Researcher: The surface this antibody Fv covers is mostly helical, with a little strand and loop at its edge. It belongs to an eL8/eL30/eS12/Gadd45 ribosomal protein domain from Alicyclobacillaceae.

The target sequence is: MYQRVKKQQRRTVGTSSTLRAIERDRISEVYIARDVDRHVLNPVIAICKEKGVKINWVDCQGALGAACGMKLATSTVGFLRDDV

The starting Fv is: VH: EVQLVESGGGLVQPGGSLRLSCAASGFTINTYTMHWVRQAPGKGLEWVASILARYDFTSYADSVKGRFTISADTSKNTAYLQMNSLRAEDTAVYYCARDRGSTLSKRGDGTGMDYWGQGTLVTVSS VL: DIQMTQSPSSLSASVGDRVTITCRASQSVLNDLAWYQQKPGKAPKLLIYSATKLQSGVPSRFSGSRSGTDFTLTISSLQPEDFATYYCQQDFGDYTFGQGTKVEIK

Modelled complex:
């Protein structure tokens, strides 16, 4: 899980940018941390289901942030589609 | 014709609260991202907050997080900005704006803000 | 946090001149960049969306281009009504405006 995130350069990091990219039909799949309040994640989950975007659950936002080379934790990462 | 009309601006003391309204006509706001953008006197444009009501997507500039709340009442076709704990640096003209495209339309690129209201002035002063 | 660096902050030009305004994003924003025109006391007006696409009703003398993270607004032949302040704005991450470019008549 985290190895794929570390290797993927064409991505969105953070909830706001990932949500916007999903809305614009640019995201093939997302990675979402389980240790975040479900109410914070509900909008991402809702739009992923409506748009048919695959959700990959990971254990913690600290590790997800680190996989992106970030000092701070992140709850959400999106992989950009190859054709965008 | 698409129109956005802001209201609710005025003079308020520091630490006070104010609620701005953006009444929309000519489209339904539910599937458009709506924005508040402000401009302090003699300064540039600063994005404040956005809402896409269909998915309850809200986002805020760091300068207003925890103090401002954007919301929408789709039955009134109106967006709101609740501003609490106001500071002198919040003094600005506040514009309401709409994203160019509906989220129900196929989108590939960014859309920009194609319709703007006239602005409403908020002055935070002792 | 995506920074938008706009240049120049102001310029003076004559009617008929070719005017170029640039914005640089601190990271990739794809084509998610818009250009706005604002006249004193008025709301901004969208000129260019998606980096290169002309908004309906905007004269064809306005154009936008992209090279990586560098974006350019060009006015091919400046008209008297084009004296205004111009802003770029990315909408990939959140919604960040450049600081503006004031275009004045010489």
């Amino acid at each position: 899980m985290y190895q794929r995130v570390k290797k993927q350069q064409r991505r969105t990091v953070g909830t706001s940018s990932t949500l916007r990219a999903i809305e614009r039909d640019r995201i093939s799949e997302v990675y979402i941390a389980r240790d975040v309040d479900r109410h914070v994640l509900n909008p991402v989950i809702a739009i992923c289901k409506e748009k048919g975007v695959k959700i990959n659950w990971v254990d913690c936002q600290g590790a997800l942030g680190a996989a992106c080379g970030m000092k701070l934790a992140t709850s959400t990462v999106g992989f950009l589609r190859d054709d965008v | 014709e698409v129109q956005l009309v802001e209201s609710g601006g005025g003079l308020v003391q520091p630490g006070g609260s104010l609620r701005l309204s953006c009444a929309a006509s000519g489209f339904t706001i539910n599937t458009y991202t709506m924005h508040w953008v402000r401009q302090a006197p003699g300064k540039g444009l600063e994005w404040v907050a956005s809402i896409l009501a269909r998915y309850d997507f809200t986002s805020y500039a760091d300068s207003v997080k925890g103090r401002f709340t954007i919301s929408a009442d789709t039955s009134k076709n109106t967006a709101y900005l609740q501003m609490n704990s106001l500071r002198a640096e919040d003094t600005a003209v506040y514009y309401c704006a709409r994203d160019r495209g509906s989220t129900l339309s196929k989108r590939g690129d960014g859309t920009g803000m194609d319709y703007w209201g006239q602005g409403t002035l908020v002055t935070v002063s002792s | 946090d995506i920074q938008m660096t706009q240049s120049p902050s102001s310029l003076s030009a004559s009617v008929g001149d070719r005017v170029t305004i640039t914005c640089r994003a601190s990271q990739s924003v794809l084509n998610d960049l818009a250009w706005y025109q604002q006249k004193p006391g008025k709301a901004p007006k969208l000129l260019i969306y998606s980096a290169t696409k002309l908004q309906s009703g905007v004269p064809s003398r306005f154009s936008g281009s992209r090279s990586g993270t560098d974006f350019t607004l060009t006015i091919s032949s400046l008209q008297p009504e084009d004296f205004a302040t111009y802003y770029c704005q990315q909408d990939f991450g959140d919604y960040t405006f450049g600081q503006g470019t004031k275009v004045e008549i010489k």

Modeller: Everything said here about binding, structures and outcomes alike, comes from computed predictions rather than measurement. Numbering runs sequentially along each chain, without an antibody scheme. Binder residues are called heavy or light, and all others are the target's. Each design builds on the incumbent, the best so far, and only an improvement replaces it.

Researcher: What happens with D to Y at heavy position 109? This CDR-H3 aspartate has no lasting contact with the target.

Modeller: Predicted affinity is far lower, and the starting design stays. The variant cannot be placed reliably, and the old contacts don't explain the loss.

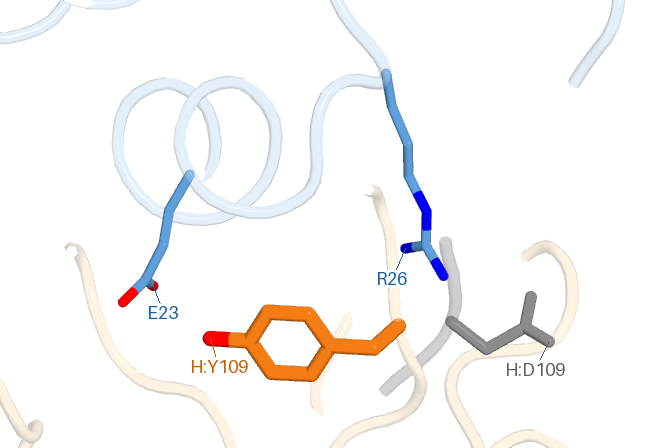
Heavy D to Y at position 109 is shown with E23 and R26, with the old side chain gray, the new one orange and target residues blue. Each close-up shows one of several predicted models, with close polar atoms joined by dashes; the text goes by what most predictions agree on, which may be fewer bonds.

Researcher: Suppose that mutation comes with G to D at heavy 108 and D to E at light 32. Heavy G108 grazes R24 and R26, while light D32, in CDR-L1, forms salt bridges with both.

Modeller: Again predicted affinity is far lower, with no dependable binding geometry. The heavy 109 mutation does that alone, so the other two can't be judged.

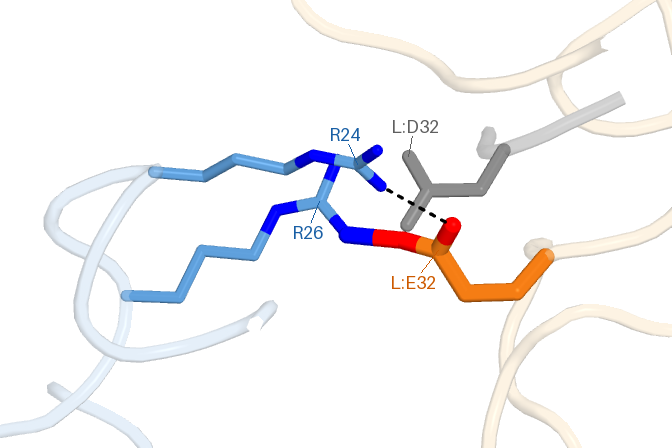
Light D to E at position 32 is shown with R24 and R26.

Researcher: And G to Q at heavy 110? That CDR-H3 glycine only brushes R24 and R26.

Modeller: Predicted affinity is about the same, so glycine stays. Glutamine rests against R24 and makes a backbone hydrogen bond with it, but these contacts bring no clear benefit.

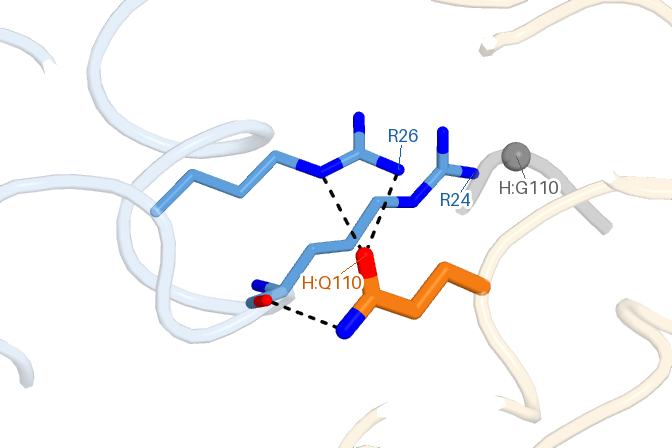
Heavy G to Q at position 110 is shown with R24 and R26.

Researcher: In CDR-L3, light G93 has a backbone hydrogen bond to R20. What does G to L do there?

Modeller: It leaves predicted affinity far lower, and the mutation is dropped. The complex becomes uncertain. A branched, greasy side chain may fit poorly in this polar spot.

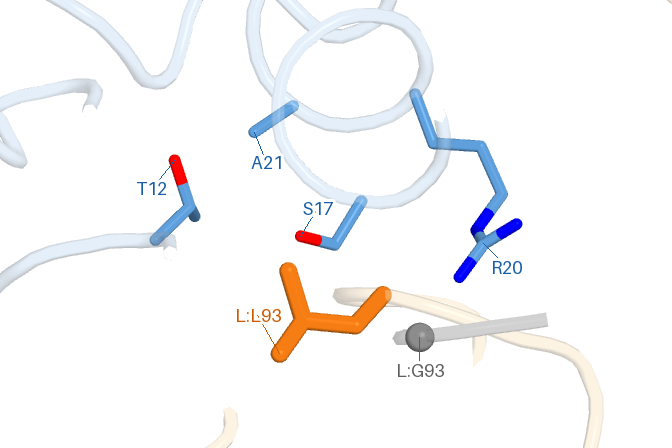
Light G to L at position 93 is shown with T12, S17, R20 and A21.

Researcher: Back at heavy 110, with its faint contact to R24 and R26, what about G to N?

Modeller: Predicted affinity is higher, and this becomes the incumbent. Heavy N110 hydrogen-bonds to R24, and heavy F57 gains contact with T15. An amide oxygen is a good acceptor for arginine, and asparagine, a carbon shorter than glutamine, probably positions it better.

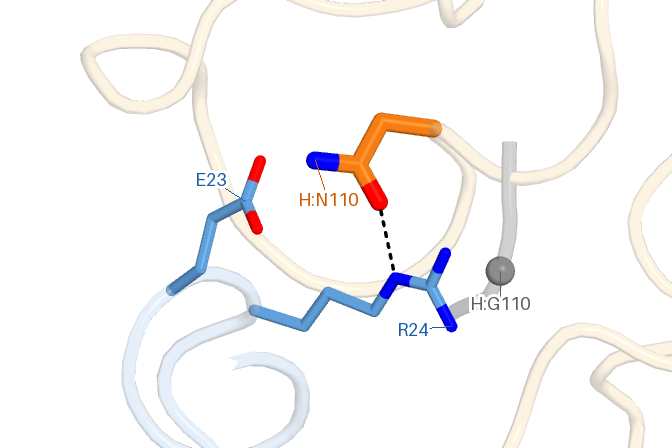
Heavy G to N at position 110 is shown with E23 and R24, with the old binder laid onto the new pose.

Researcher: What about G to N at light 93, where glycine has that backbone bond to R20?

Modeller: The design has higher predicted affinity, so the incumbent now carries both asparagines. Light N93 lies against S17. Elsewhere, heavy T103 gains a hydrogen bond to E23, and light D91 loses its backbone bond to R20. Asparagine and leucine have similar shapes, which suggests that polarity is what suits the neighbourhood of this serine.

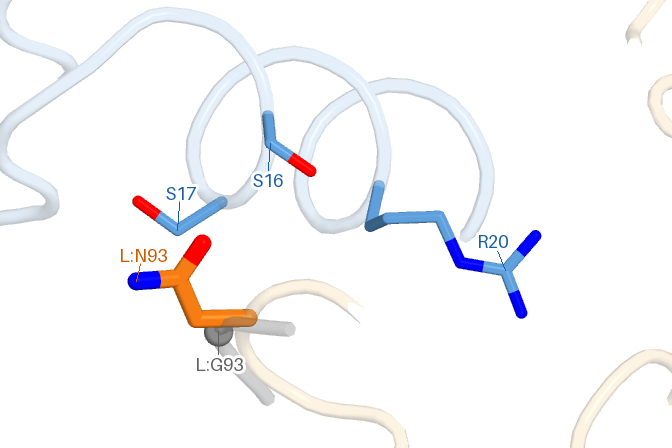
Light G to N at position 93 is shown with S16, S17 and R20.

Researcher: Heavy Y55, in CDR-H2, covers P43, A46, I47 and E50, and hydrogen-bonds to E50. How does Y to E fare?

Modeller: Predicted affinity is far lower than the incumbent's. No trustworthy placement emerges, but the likely trouble is that glutamate covers a hydrophobic patch poorly and brings negative charge near E50.

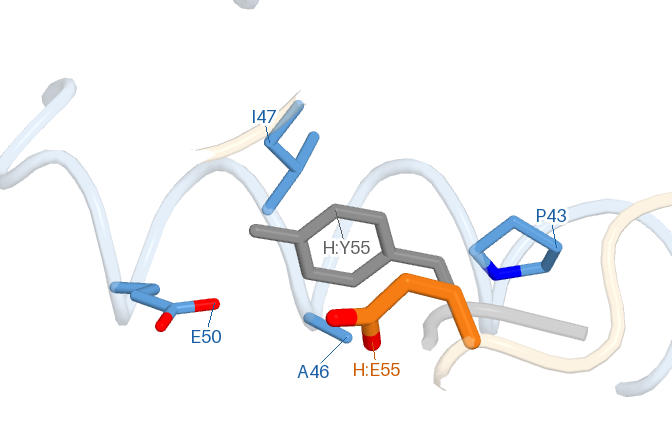
Heavy Y to E at position 55 is shown with P43, A46, I47 and E50, with the variant laid onto the earlier design's pose.

Researcher: Take Y to F at that same position, with L to M at heavy 52 and D to W at light 91. Heavy L52 skims L19 and E23. Light D91 has salt bridges to R20 and R24, and a backbone bond to R24.

Modeller: Together they give far lower predicted affinity and an unresolved binding mode. Replacing the arginines' acidic partner with a bulky ring is a plausible cause, though no mutation is isolated.

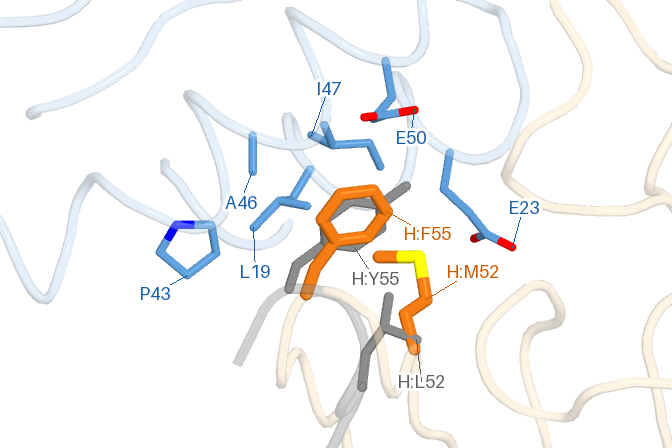
Heavy Y to F at position 55 and L to M at 52 are shown with L19, E23, P43, A46, I47 and E50.

Researcher: What of L to S at heavy 104, N to W at heavy 110 and N to H at light 93? Heavy L104 just reaches E50 and K51, heavy N110 now hydrogen-bonds to E23 and R24, and light N93 meets S17.

Modeller: Predicted affinity is much lower, so both asparagines stay. The new contacts are too uncertain to read. Rings may not fit where the small amides do, but the serine could also contribute.

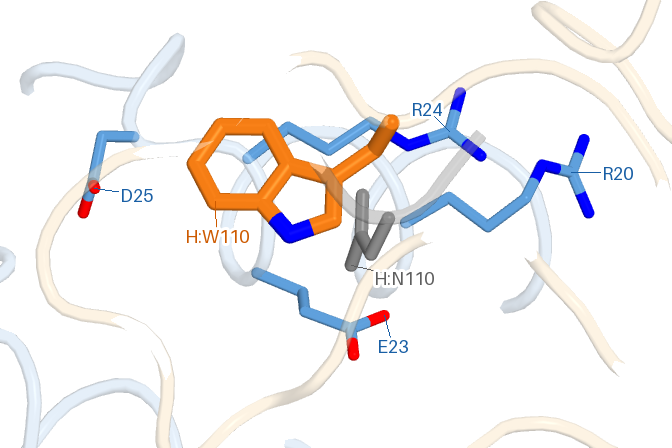
Heavy N to W at position 110 is shown with R20, E23, R24 and D25.

Researcher: Consider three heavy mutations: Y to W at 55, F to M at 57 and D to L at 99. Heavy Y55 spans the patch from P43 to E50, and heavy F57 contacts T15, S16, L19 and P43. Heavy D99 forms a salt bridge with R20 while close to the like-charged E23.

Modeller: This comes out far lower in predicted affinity. Heavy W55 keeps only P43 and A46, heavy M57 retains the phenylalanine's partners, and heavy L99 merely grazes R24. Heavy T103 loses its bonds to E23 and K51, and heavy N110 swaps its R24 bond for a backbone one. Light L30 reaches V84, and light D91 regains its backbone bond to R20. Uncovering I47 may matter, but the causes can't be separated.

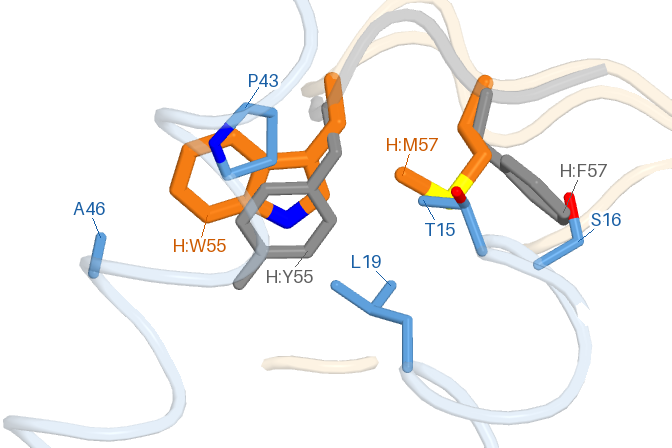
Heavy F to M at position 57 and Y to W at 55 are shown with T15, S16, L19, P43 and A46, with the old binder laid onto the new pose.

Researcher: How about Y to D at heavy 55, on that same patch, with T to S at heavy 111 and Y to L at light 95? Heavy T111 leans on R24, and light Y95 lies against R20 and hydrogen-bonds to it.

Modeller: The incumbent stands, as predicted affinity is far lower. The Fv finds no convincing position. Aspartate probably shares glutamate's problem at heavy 55, and shrinking the arginines' neighbours may add to it.

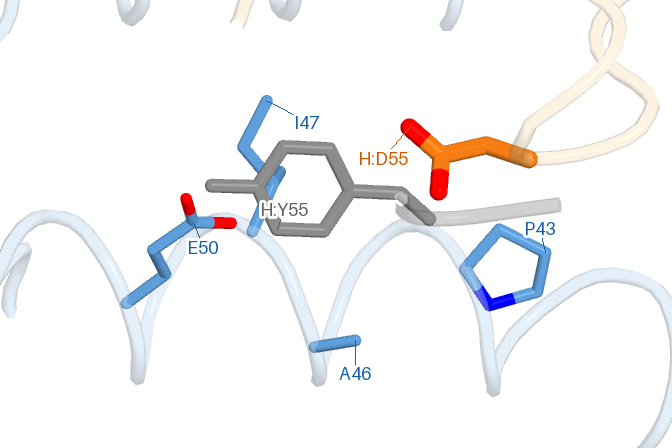
Heavy Y to D at position 55 is shown with P43, A46, I47 and E50.

Researcher: Light F92 sits against T12 on the strand. What follows from F to T?

Modeller: Lower predicted affinity, so phenylalanine stays. Threonine gives up T12 and only skims S17, R20 and R24. Contacts from heavy Y55 to E50, light L30 to R26 and light D94 to S16 are reduced or lost, although heavy T111 and light D91 gain hydrogen bonds. The large ring may both reach the strand and brace its loop.

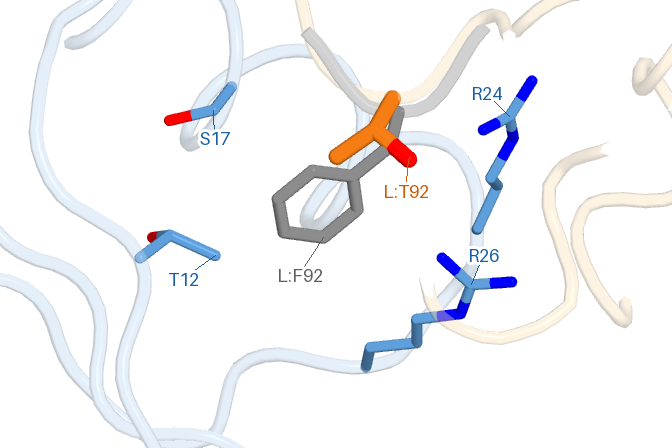
Light F to T at position 92 is shown with T12, S17, R24 and R26.

Researcher: Now take L to E at heavy 52, R to Q at heavy 54 and D to E at light 94. Heavy L52 brushes L19 and E23, heavy R54 has a salt bridge to E50, and light D94 hydrogen-bonds to S16.

Modeller: Predicted affinity is lower, and none is kept. Heavy E52 puts negative charge near E23, while heavy Q54 and light E94 hardly reach the old partners. Heavy T103 loses its hydrogen bonds, and heavy Y55 its packing against E50. A poorer charge match to the target's glutamates seems likely, though the blame can't be divided.

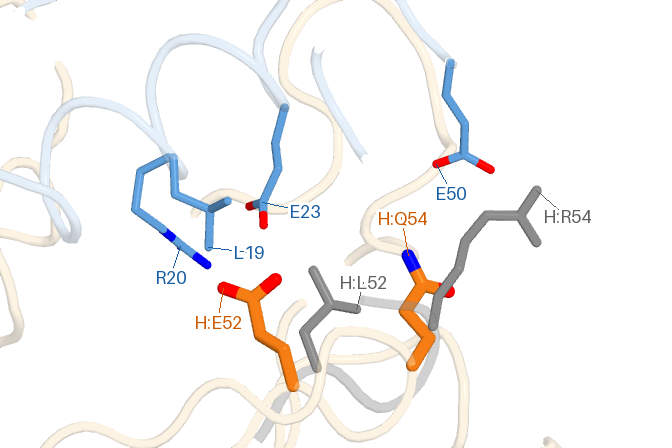
Heavy L to E at position 52 and R to Q at 54 are shown with L19, R20, E23 and E50.

Researcher: What about T to W at heavy 33, Y to L at heavy 55 and Y to W at light 95? Heavy T33, in CDR-H1, scarcely meets R20 and E23. Heavy Y55 covers its patch and bonds to E50, and light Y95 rests on and bonds to R20.

Modeller: Predicted affinity is higher, and all three enter the incumbent. Heavy W33 lies across L19, R20 and E23 and hydrogen-bonds to E23. Heavy L55 nestles against L19 and I47, and light W95 lies along R20 without the old hydrogen bond. Heavy T111 gains a bond to R24, while heavy T103 loses those to E23 and K51. Fuller burial of the helix around L19 and R20 may outweigh the lost bonds, but the credit belongs to the set.

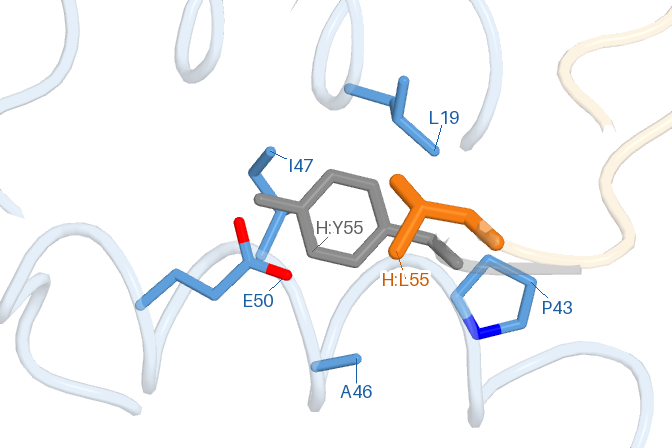
Heavy Y to L at position 55 is shown with L19, P43, A46, I47 and E50.

Researcher: Light N31, in CDR-L1, has no consistent target contact. What does N to D do?

Modeller: Predicted affinity is essentially unchanged, and the incumbent stays. Aspartate finds no steady partner either, which probably explains it.

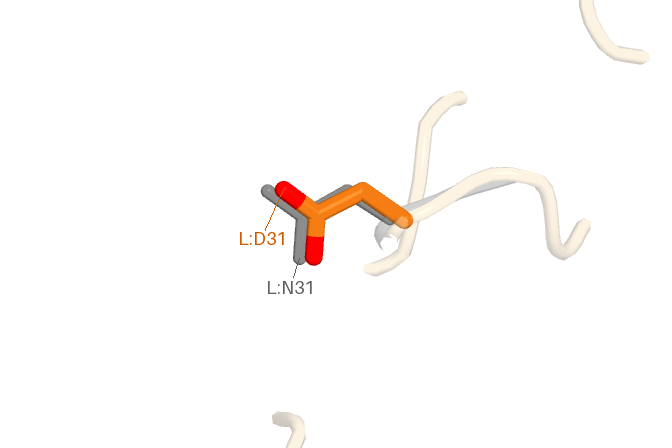
Light N to D at position 31 is shown, with no target residue close enough to draw.

Researcher: And D to N at heavy 56, which lightly touches P43?

Modeller: That leaves predicted affinity about level, so it isn't adopted. Asparagine touches P43 just as lightly, suggesting that the charge matters little here.

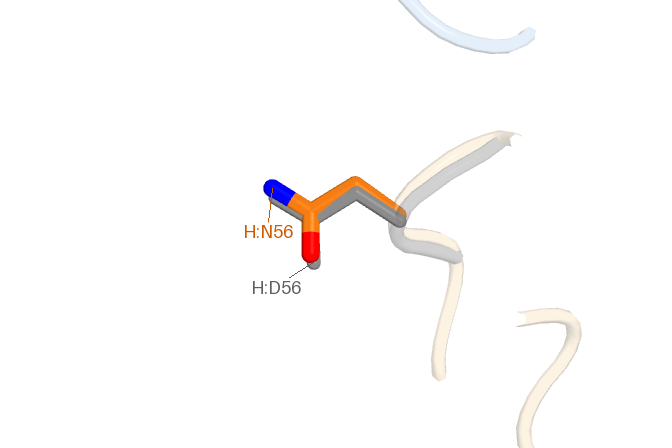
Heavy D to N at position 56 is shown, with no target residue close enough to draw.

Researcher: What about D to Q at heavy 99, the CDR-H3 residue with a salt bridge to R20?

Modeller: Predicted affinity holds about steady, and aspartate stays. Glutamine only grazes R20 and R24, while light D32 gains packing against R24. The bridge seems dispensable here, perhaps because light D91 also pairs with R20.

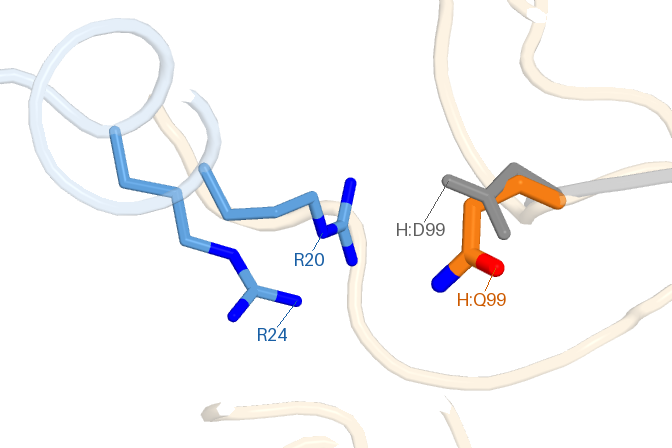
Heavy D to Q at position 99 is shown with R20 and R24.

Researcher: Which design is best overall?

Modeller: The one with heavy T to W at 33, Y to L at 55 and G to N at 110, plus light G to N at 93 and Y to W at 95. Its predicted affinity is far higher than the starting design's, and its interface is modelled with confidence.

Its sequence is: VH: EVQLVESGGGLVQPGGSLRLSCAASGFTINTYWMHWVRQAPGKGLEWVASILARLDFTSYADSVKGRFTISADTSKNTAYLQMNSLRAEDTAVYYCARDRGSTLSKRGDNTGMDYWGQGTLVTVSS VL: DIQMTQSPSSLSASVGDRVTITCRASQSVLNDLAWYQQKPGKAPKLLIYSATKLQSGVPSRFSGSRSGTDFTLTISSLQPEDFATYYCQQDFNDWTFGQGTKVEIK

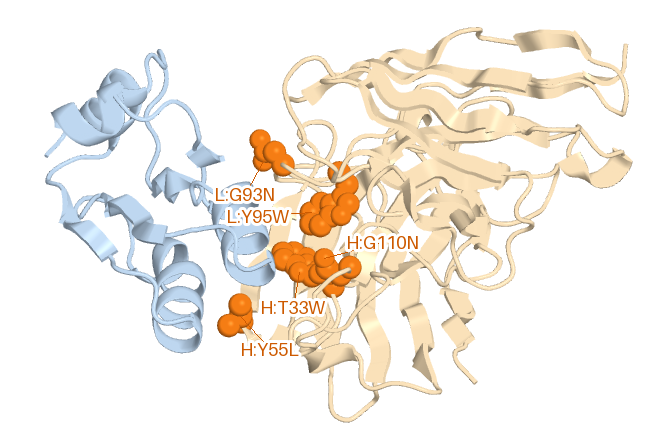
The whole final complex is shown with the target pale blue, the binder pale orange and side chains that differ from the start as orange spheres.

Researcher: So what does this target want from a binder?

Modeller: The predictions favor matched charges around a well-covered helix. Light D32 and D91 supply acids for the R20, R24 and R26 cluster, and heavy R54 pairs with E50. Small amides suit heavy 110, beside R24, and light 93, beside S17. Heavy W33, heavy L55 and light W95 are favored as a group, covering L19, R20, E23 and I47. Heavy F57 extends that cover to P43, and light F92 is preferred to threonine beside T12.

They disfavor acid at heavy 55, leucine at light 93 and tyrosine at heavy 109, even though heavy D109 has no steady contact. Less certainly, since the evidence comes from combined mutations, they disfavor acid at heavy 52, a bulky ring at heavy 110, and removing the charge from light 91 or heavy 54.